Designing a minibinder against the Providencia toxin CcdB

The target, the type II toxin-antitoxin system toxin CcdB: MQFIVYEYKRASHYKMFVDVQSDIVDTPGRRMVIPLIESHKLSEKVSHSLFPVVNINGNDYRVMTTELTSVAETVMGDISADIIADTDSIKNAINLMFWGV

The starting binder, 84 residues long: DDDILFFVRLVRAYLHKSSGIDPENYGEALEDTKNFIKNLEKIVKYLEKVADTEELRAILAEARETLEAARRFYRYLEEKKAAN

The predicted pose of the binder on its target:
């Protein structure tokens, strides 16, 4: 579900990812996602506009926009959070990565 | 309409990210790109019927451009996979 954070069901470099796929899109068995990493693992010099900070269960994470990818639904594990409140910042980051106006 | 523009730009970001993809992932990229092409074709047809403002015509133009980029990437992947 769009802007829901899932844990990876299998071992991964990233602990969690956010689903960013639009509801109007039908891609059976696969979802477009952006992985999240703990905020302390990135320098504060890394752009907050391109790599937004989101709070998940009291901890800050960075949305790794450059790492946007597609995953099989079979690797989507437990729901960790709902970050619908961060929709605009995440959409803006995707637009910025692509130089959209 | 905002959802349409977002999807079009999401595909564009995907195509940009995927330009240096490892050969072991060509199969998944083909599947993803095929699905994106199908969705973009539906969006283009819809917008061709309803685009009567400058905003909607601009979205249609982005959708068409992105569709062509997706088709070119799909052919590139086919050629690369066949060569391996």
């Amino acid at each position: 579900m769009q802007f829901i954070v899932y844990e990876y069901k299998r071992a991964s470099h990233y602990k969690m990812f956010v689903d960013v796929q639009s509801d109007i899109v039908d891609t059976p068995g696969r979802r477009m996602v952006i992985p999240l990493i703990e905020s302390h693992k990135l320098s504060e010099k890394v752009s907050h506009s391109l790599f937004p900070v989101v709070n998940i269960n009291g901890n800050d994470y960075r949305v790794m926009t450059t790492e946007l990818t597609s995953v099989a639904e079979t690797v989507m594990g437990d729901i960790s959070a709902d970050i619908i409140a961060d929709t605009d910042s995440i959409k803006n980051a995707i637009n910025l990565m692509f130089w959209g106006v | 309409d905002d959802d349409i523009l977002f999807f079009v730009r999401l595909v564009r970001a995907y195509l940009h990210k995927s330009s240096g993809i490892d050969p072991e992932n060509y199969g998944e990229a083909l599947e993803d790109t095929k699905n994106f092409i199908k969705n973009l074709e539906k969006i283009v047809k819809y917008l061709e019927k309803v685009a009567d403002t400058e905003e909607l015509r601009a979205i249609l133009a982005e959708a068409r451009e992105t569709l062509e980029a997706a088709r070119r990437f799909y052919r590139y992947l086919e050629e690369k996979k066949a060569a391996n």

The site has a hydrophobic stretch that includes the target's Val20, Ile24, Val25, Met32, Ile94 and Phe98, along with polar residues such as Arg30, Glu67 and Ser70. The binder's first helix covers much of the hydrophobic surface, while its second follows the target loop around Thr27 and brings acidic side chains to Arg30.

All structures and binding outcomes here are a computer model's predictions, not measurements. Each candidate is made from, and compared with, the working design, meaning the best one so far.

1. N39Y replaces a second-helix asparagine that rests against the target's Val25 and hydrogen-bonds to the backbone of Asp26. The change is predicted to be strongly deleterious and is dropped. The model finds no reliable placement for this candidate, perhaps because a bulky ring cannot reproduce the small amide's close approach to the loop.

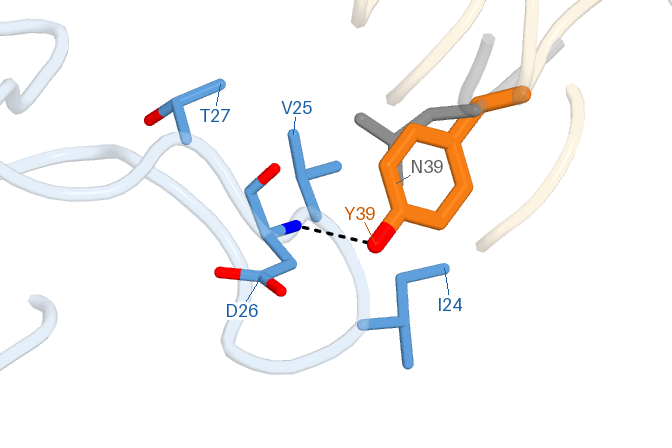
N39Y is shown near the target's Val25 and Asp26, with the old side chain gray, the new one orange and target residues blue. Throughout, dashed lines are the polar contacts of just the one model drawn; the text counts only contacts that most of the models share.

2. K38R alters the neighboring lysine, which makes no lasting contact with the target. This is expected to help, and it joins the working design. Arg38 hydrogen-bonds to the backbone of the target's Asp26. Its broad guanidinium group probably reaches a backbone carbonyl more readily than lysine's amine does.

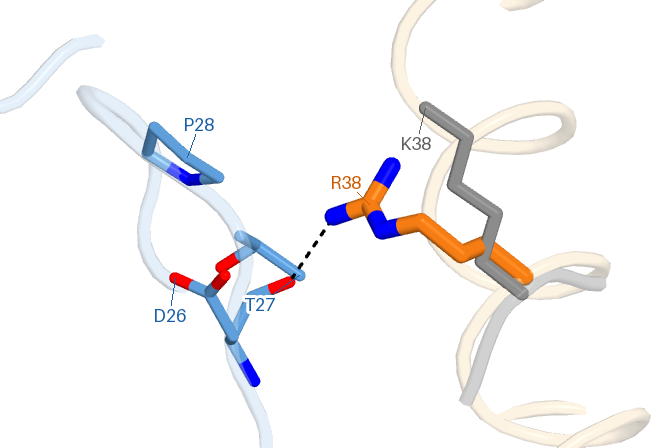
K38R is shown beside the target's Asp26, Thr27 and Pro28.

3. K17R makes the same swap in the first helix, where Lys17 lies against the target's Glu67 and Leu68. Here it is expected to hurt, so lysine stays. Arg17 forms a salt bridge with Glu67 and a hydrogen bond to the backbone of the target's Thr66, but leaves Leu68. The polar contacts may not repay the lost packing and the cost of shedding water.

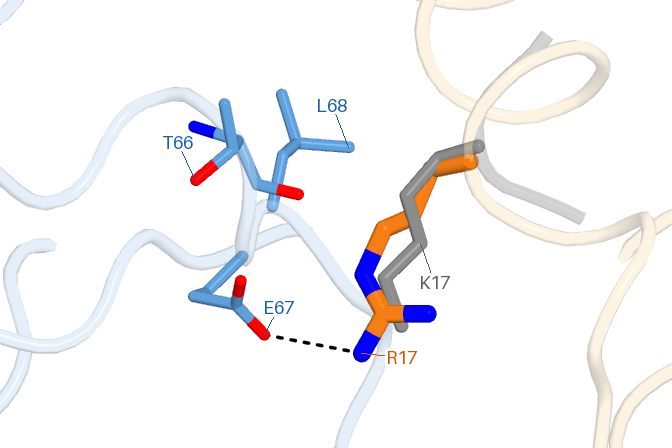
K17R appears with the target's Thr66, Glu67 and Leu68.

4. A13V enlarges a first-helix alanine that touches the target's Phe98. The prediction is strongly deleterious, and alanine is retained. No dependable bound arrangement emerges. One possibility is that this version of the interface does not adjust to a branched side chain so close to the helix backbone.

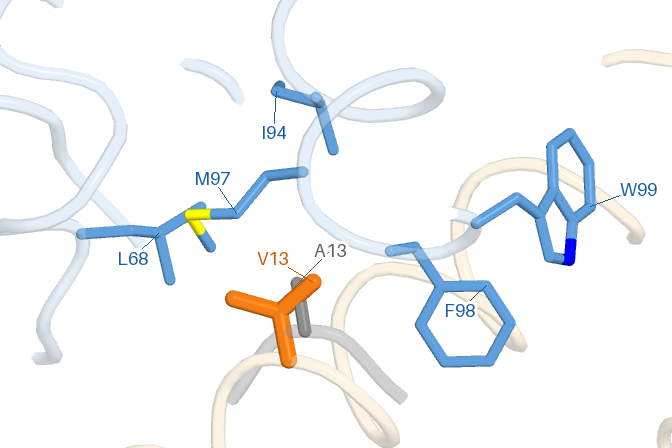
A13V is drawn among the target's Leu68, Ile94, Met97 and Phe98.

5. D3L puts leucine near the start of the first helix, where Asp3 contacts the target's Ile24. It is expected to hurt badly and is set aside. The model cannot place the binder with confidence, so contacts offer no explanation. An acidic residue often stabilizes a helix's amino-terminal end, and that benefit may be lost.

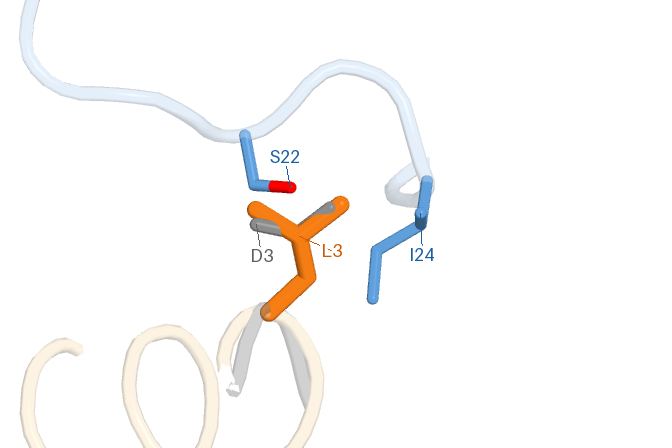
D3L, overlaid on the earlier design's pose, is shown near the target's Ser22 and Ile24.

6. A13L returns to the binder's alanine beside the target's Phe98, this time with leucine. This candidate is discarded, as the change is predicted to be highly deleterious. Its position on the target is uncertain. Leucine suits hydrophobic surroundings chemically, but it may need more room than is available here.

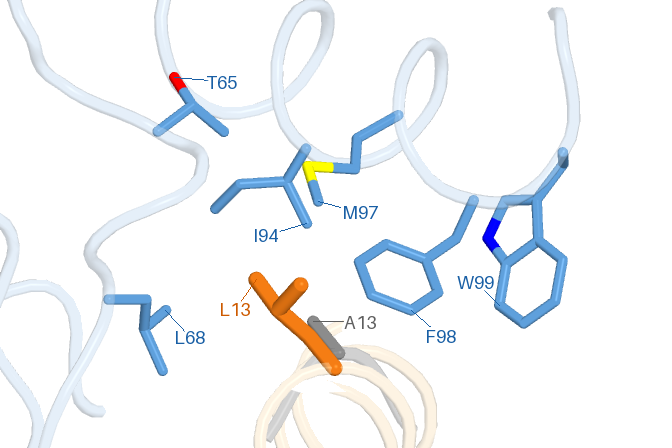
A13L appears among the target's Leu68, Ile94, Met97 and Phe98.

7. I4L and D22P arrive together. The binder's Ile4, in the first helix, only grazes the target's Ile24, and its Asp22, in a loop, has no consistent target partner. The pair is predicted to be beneficial, and both are carried forward. Leu4 settles against Ile24, the binder's Phe7 reaches the target's Ser22, and its Leu10 reaches Gln21 and Ser22. Pro22 stays off the interface. Leucine may fit better and proline may stiffen the loop, but this candidate cannot separate their effects.

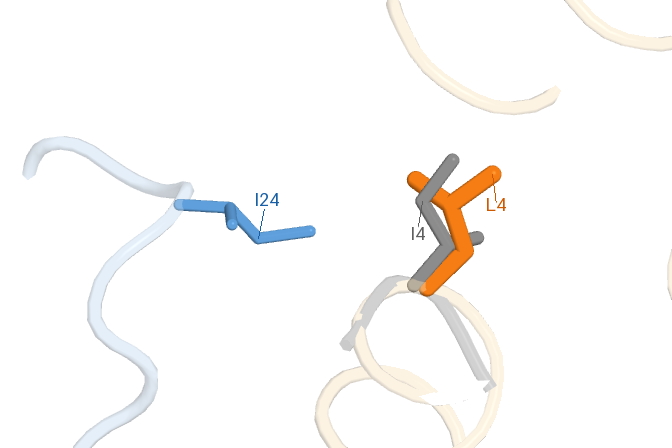
I4L is shown next to the target's Ile24.

8. K17A trims the binder's Lys17, which now lies along the target's Glu67 and forms a salt bridge with it. The truncation is expected to hurt severely and is not kept. No convincing complex results. A methyl group offers neither lysine's reach nor its charge, and both plausibly matter beside this acidic residue.

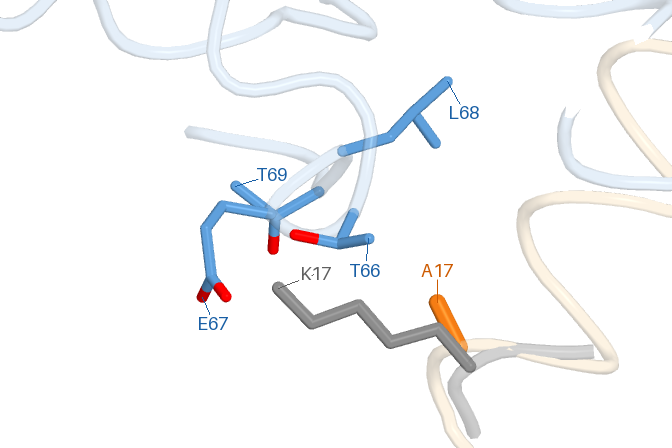
K17A is drawn with the target's Thr66, Glu67 and Leu68.

9. F36Y adds a hydroxyl to a second-helix ring that currently contacts the target's Met32. The addition is expected to help and enters the working design. Tyr36 touches both Thr27 and Met32. The first helix's contacts shift too: Phe6, Phe7 and Leu10 gain the target's Phe3, Met32 and Ile94, respectively, while Leu10 loses Gln21 and Ser22, and Tyr14 loses Met32. Tyrosine may suit this border between polar and hydrophobic surface, though the benefit could also come from the wider repacking.

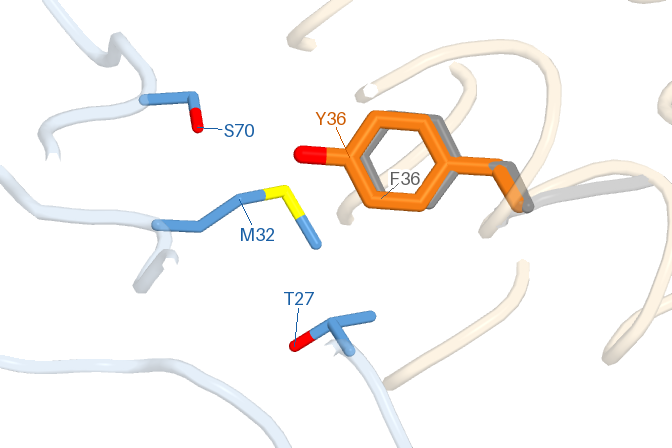
F36Y appears with the target's Thr27, Met32 and Ser70.

10. H16R replaces a first-helix histidine that leans on the target's Phe98. The predicted effect is neutral, so histidine remains. Arg16 instead lies against the target's Met97 and hydrogen-bonds to its backbone, apparently trading one interaction for another of similar worth.

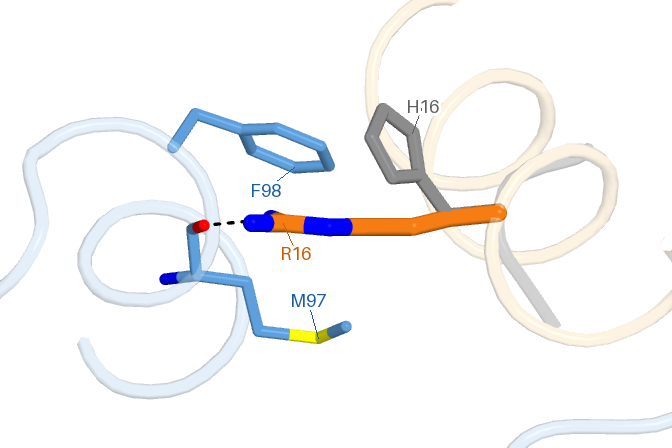
H16R is shown beside the target's Met97 and Phe98.

11. D3E lengthens the binder's acidic residue next to the target's Ile24. It is expected to make little difference and is not adopted. Glu3 keeps that contact and adds a salt bridge to the target's Lys91, while the binder's Leu10 regains Gln21. Exposed salt bridges often contribute little, because water competes for both partners. Taken with D3L, this suggests that charge or polarity matters more here than length.

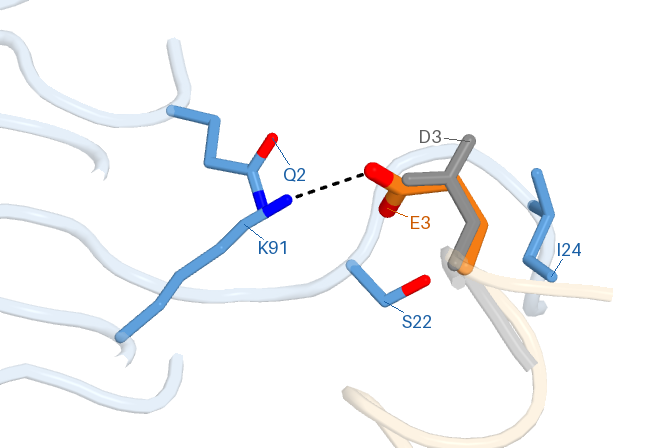
D3E is drawn near the target's Ile24 and Lys91.

12. A13V is tried again, now that the binder's Ala13 touches the target's Leu68, Met97 and Phe98. This time it is predicted to be neutral, and the working design keeps alanine. Val13 contacts Leu68, Ile94 and Met97. Elsewhere, the binder's Asp2 gains a salt bridge to Lys91, while its Asp3 and Phe7 lose Ile24 and Ser22, respectively. The changes adopted since candidate 4 may let the interface accommodate valine, a reminder that an outcome depends on the surrounding sequence.

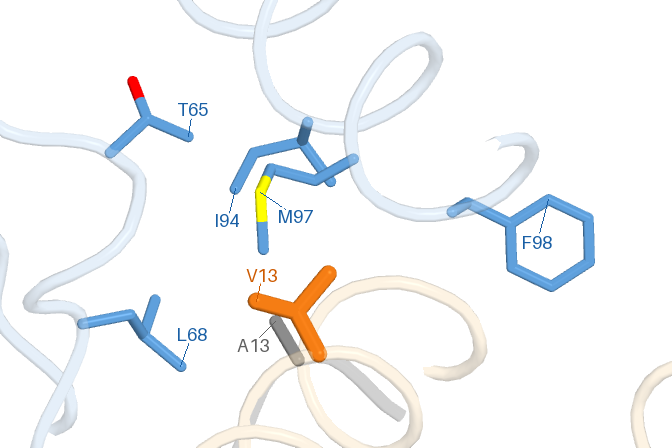
A13V appears with the target's Leu68, Ile94, Met97 and Phe98.

13. F7L removes a first-helix ring that spans the target's Ser22, Val25 and Met32. The change is expected to hurt greatly, so phenylalanine stays. The model gives no trustworthy docking. Leucine is also hydrophobic, but probably lacks the reach and flat face needed to cover this patch.

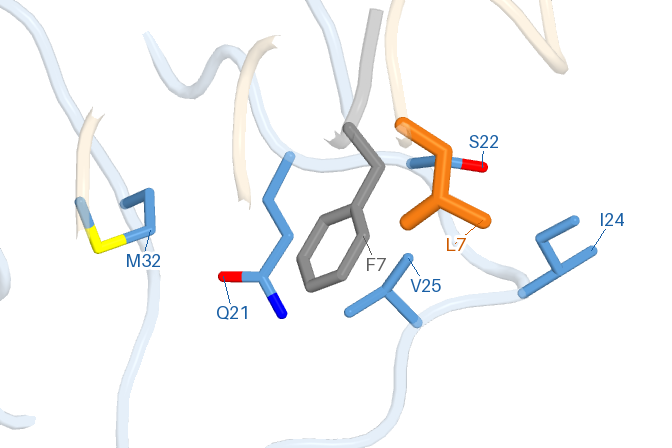
F7L is shown among the target's Ser22, Val25 and Met32.

14. L4I restores the binder's original isoleucine where Leu4 rests on the target's Ile24. The reversal is predicted to be neutral, and leucine is retained. Ile4 again only brushes Ile24, while the binder's Phe6 gains Val20 and its Phe7 loses Ser22. This hints that D22P supplies the benefit in candidate 7, although F36Y has since altered the context.

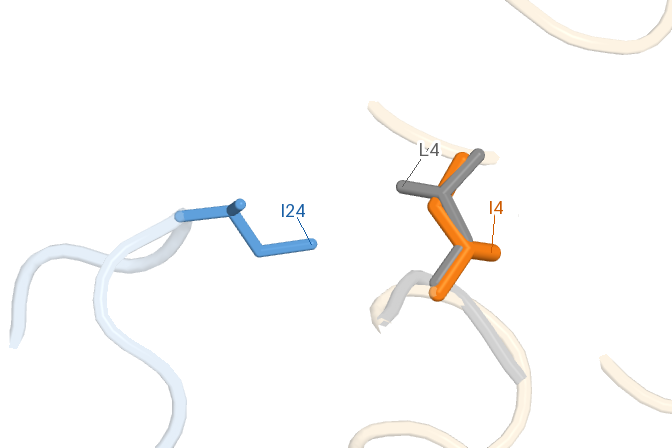
L4I is drawn beside the target's Ile24.

15. R12K and Y36H change a residue in each contacting helix. Arg12 lies against the target's Phe98, and Tyr36 against Thr27 and Met32. Together the changes are predicted to be strongly deleterious, and neither is kept. The candidate has no well-defined bound position. Lysine may cover Phe98 less well, or the smaller, more polar histidine may suit Met32 poorly; either or both could be responsible.

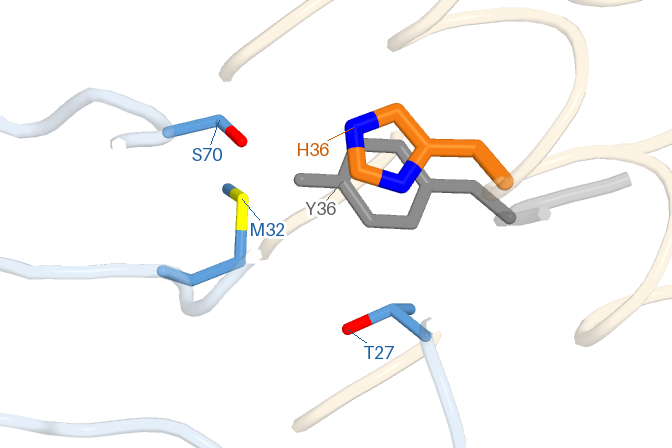
Y36H appears near the target's Thr27, Met32 and Ser70.

16. A13W puts the largest side chain where the binder's Ala13 meets the target's Leu68, Met97 and Phe98. It is expected to hurt substantially and is rejected. Trp13 keeps those partners and adds Thr66, but the binder's Asp3 loses Ile24 and its Phe7 loses Ser22 and Met32. The ring likely acts as a wedge, gaining local contact while lifting the start of the helix away.

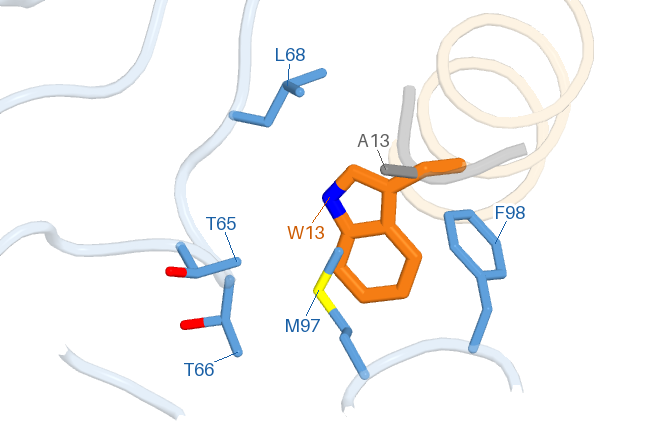
A13W is shown with the target's Thr66, Leu68, Met97 and Phe98.

The best design overall is candidate 9: DDDLLFFVRLVRAYLHKSSGIPPENYGEALEDTKNYIRNLEKIVKYLEKVADTEELRAILAEARETLEAARRFYRYLEEKKAAN

It carries I4L, D22P, F36Y and K38R. Its interface is modelled with confidence, and its predicted binding is far better than that of the starting design.

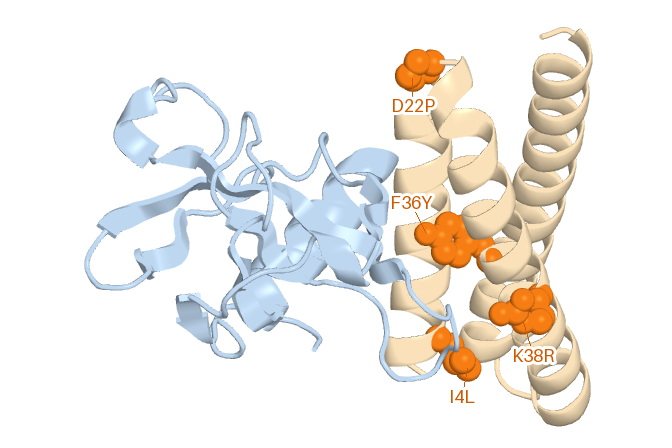
The whole final complex shows the target in pale blue and the binder in pale orange, with side chains that differ from the start as orange spheres.

The predictions favor a first helix that fits closely over the target's hydrophobic surface. The binder's Phe6, Phe7 and Leu10 supply much of that packing, with the aromatic ring at position 7 strongly preferred to leucine. Position 13, facing the target's Leu68, Met97 and Phe98, is safest as alanine. Lysine is favored at position 17, opposite the target's Glu67, and either acidic residue serves at position 3. Positions 4 and 16 tolerate the alternatives tried, and proline at loop position 22 may help indirectly.

On the second helix, the predictions favor Tyr36 against the target's Thr27 and Met32, with Arg38 and Asn39 hydrogen-bonding to the backbone of Asp26. The binder's Glu28 and Asp32 form modelled salt bridges with the target's Arg30, though no candidate tests them. The model disfavors large side chains at binder position 13, tyrosine at 39, leucine at 3 or 7, arginine or alanine at 17, and R12K combined with Y36H.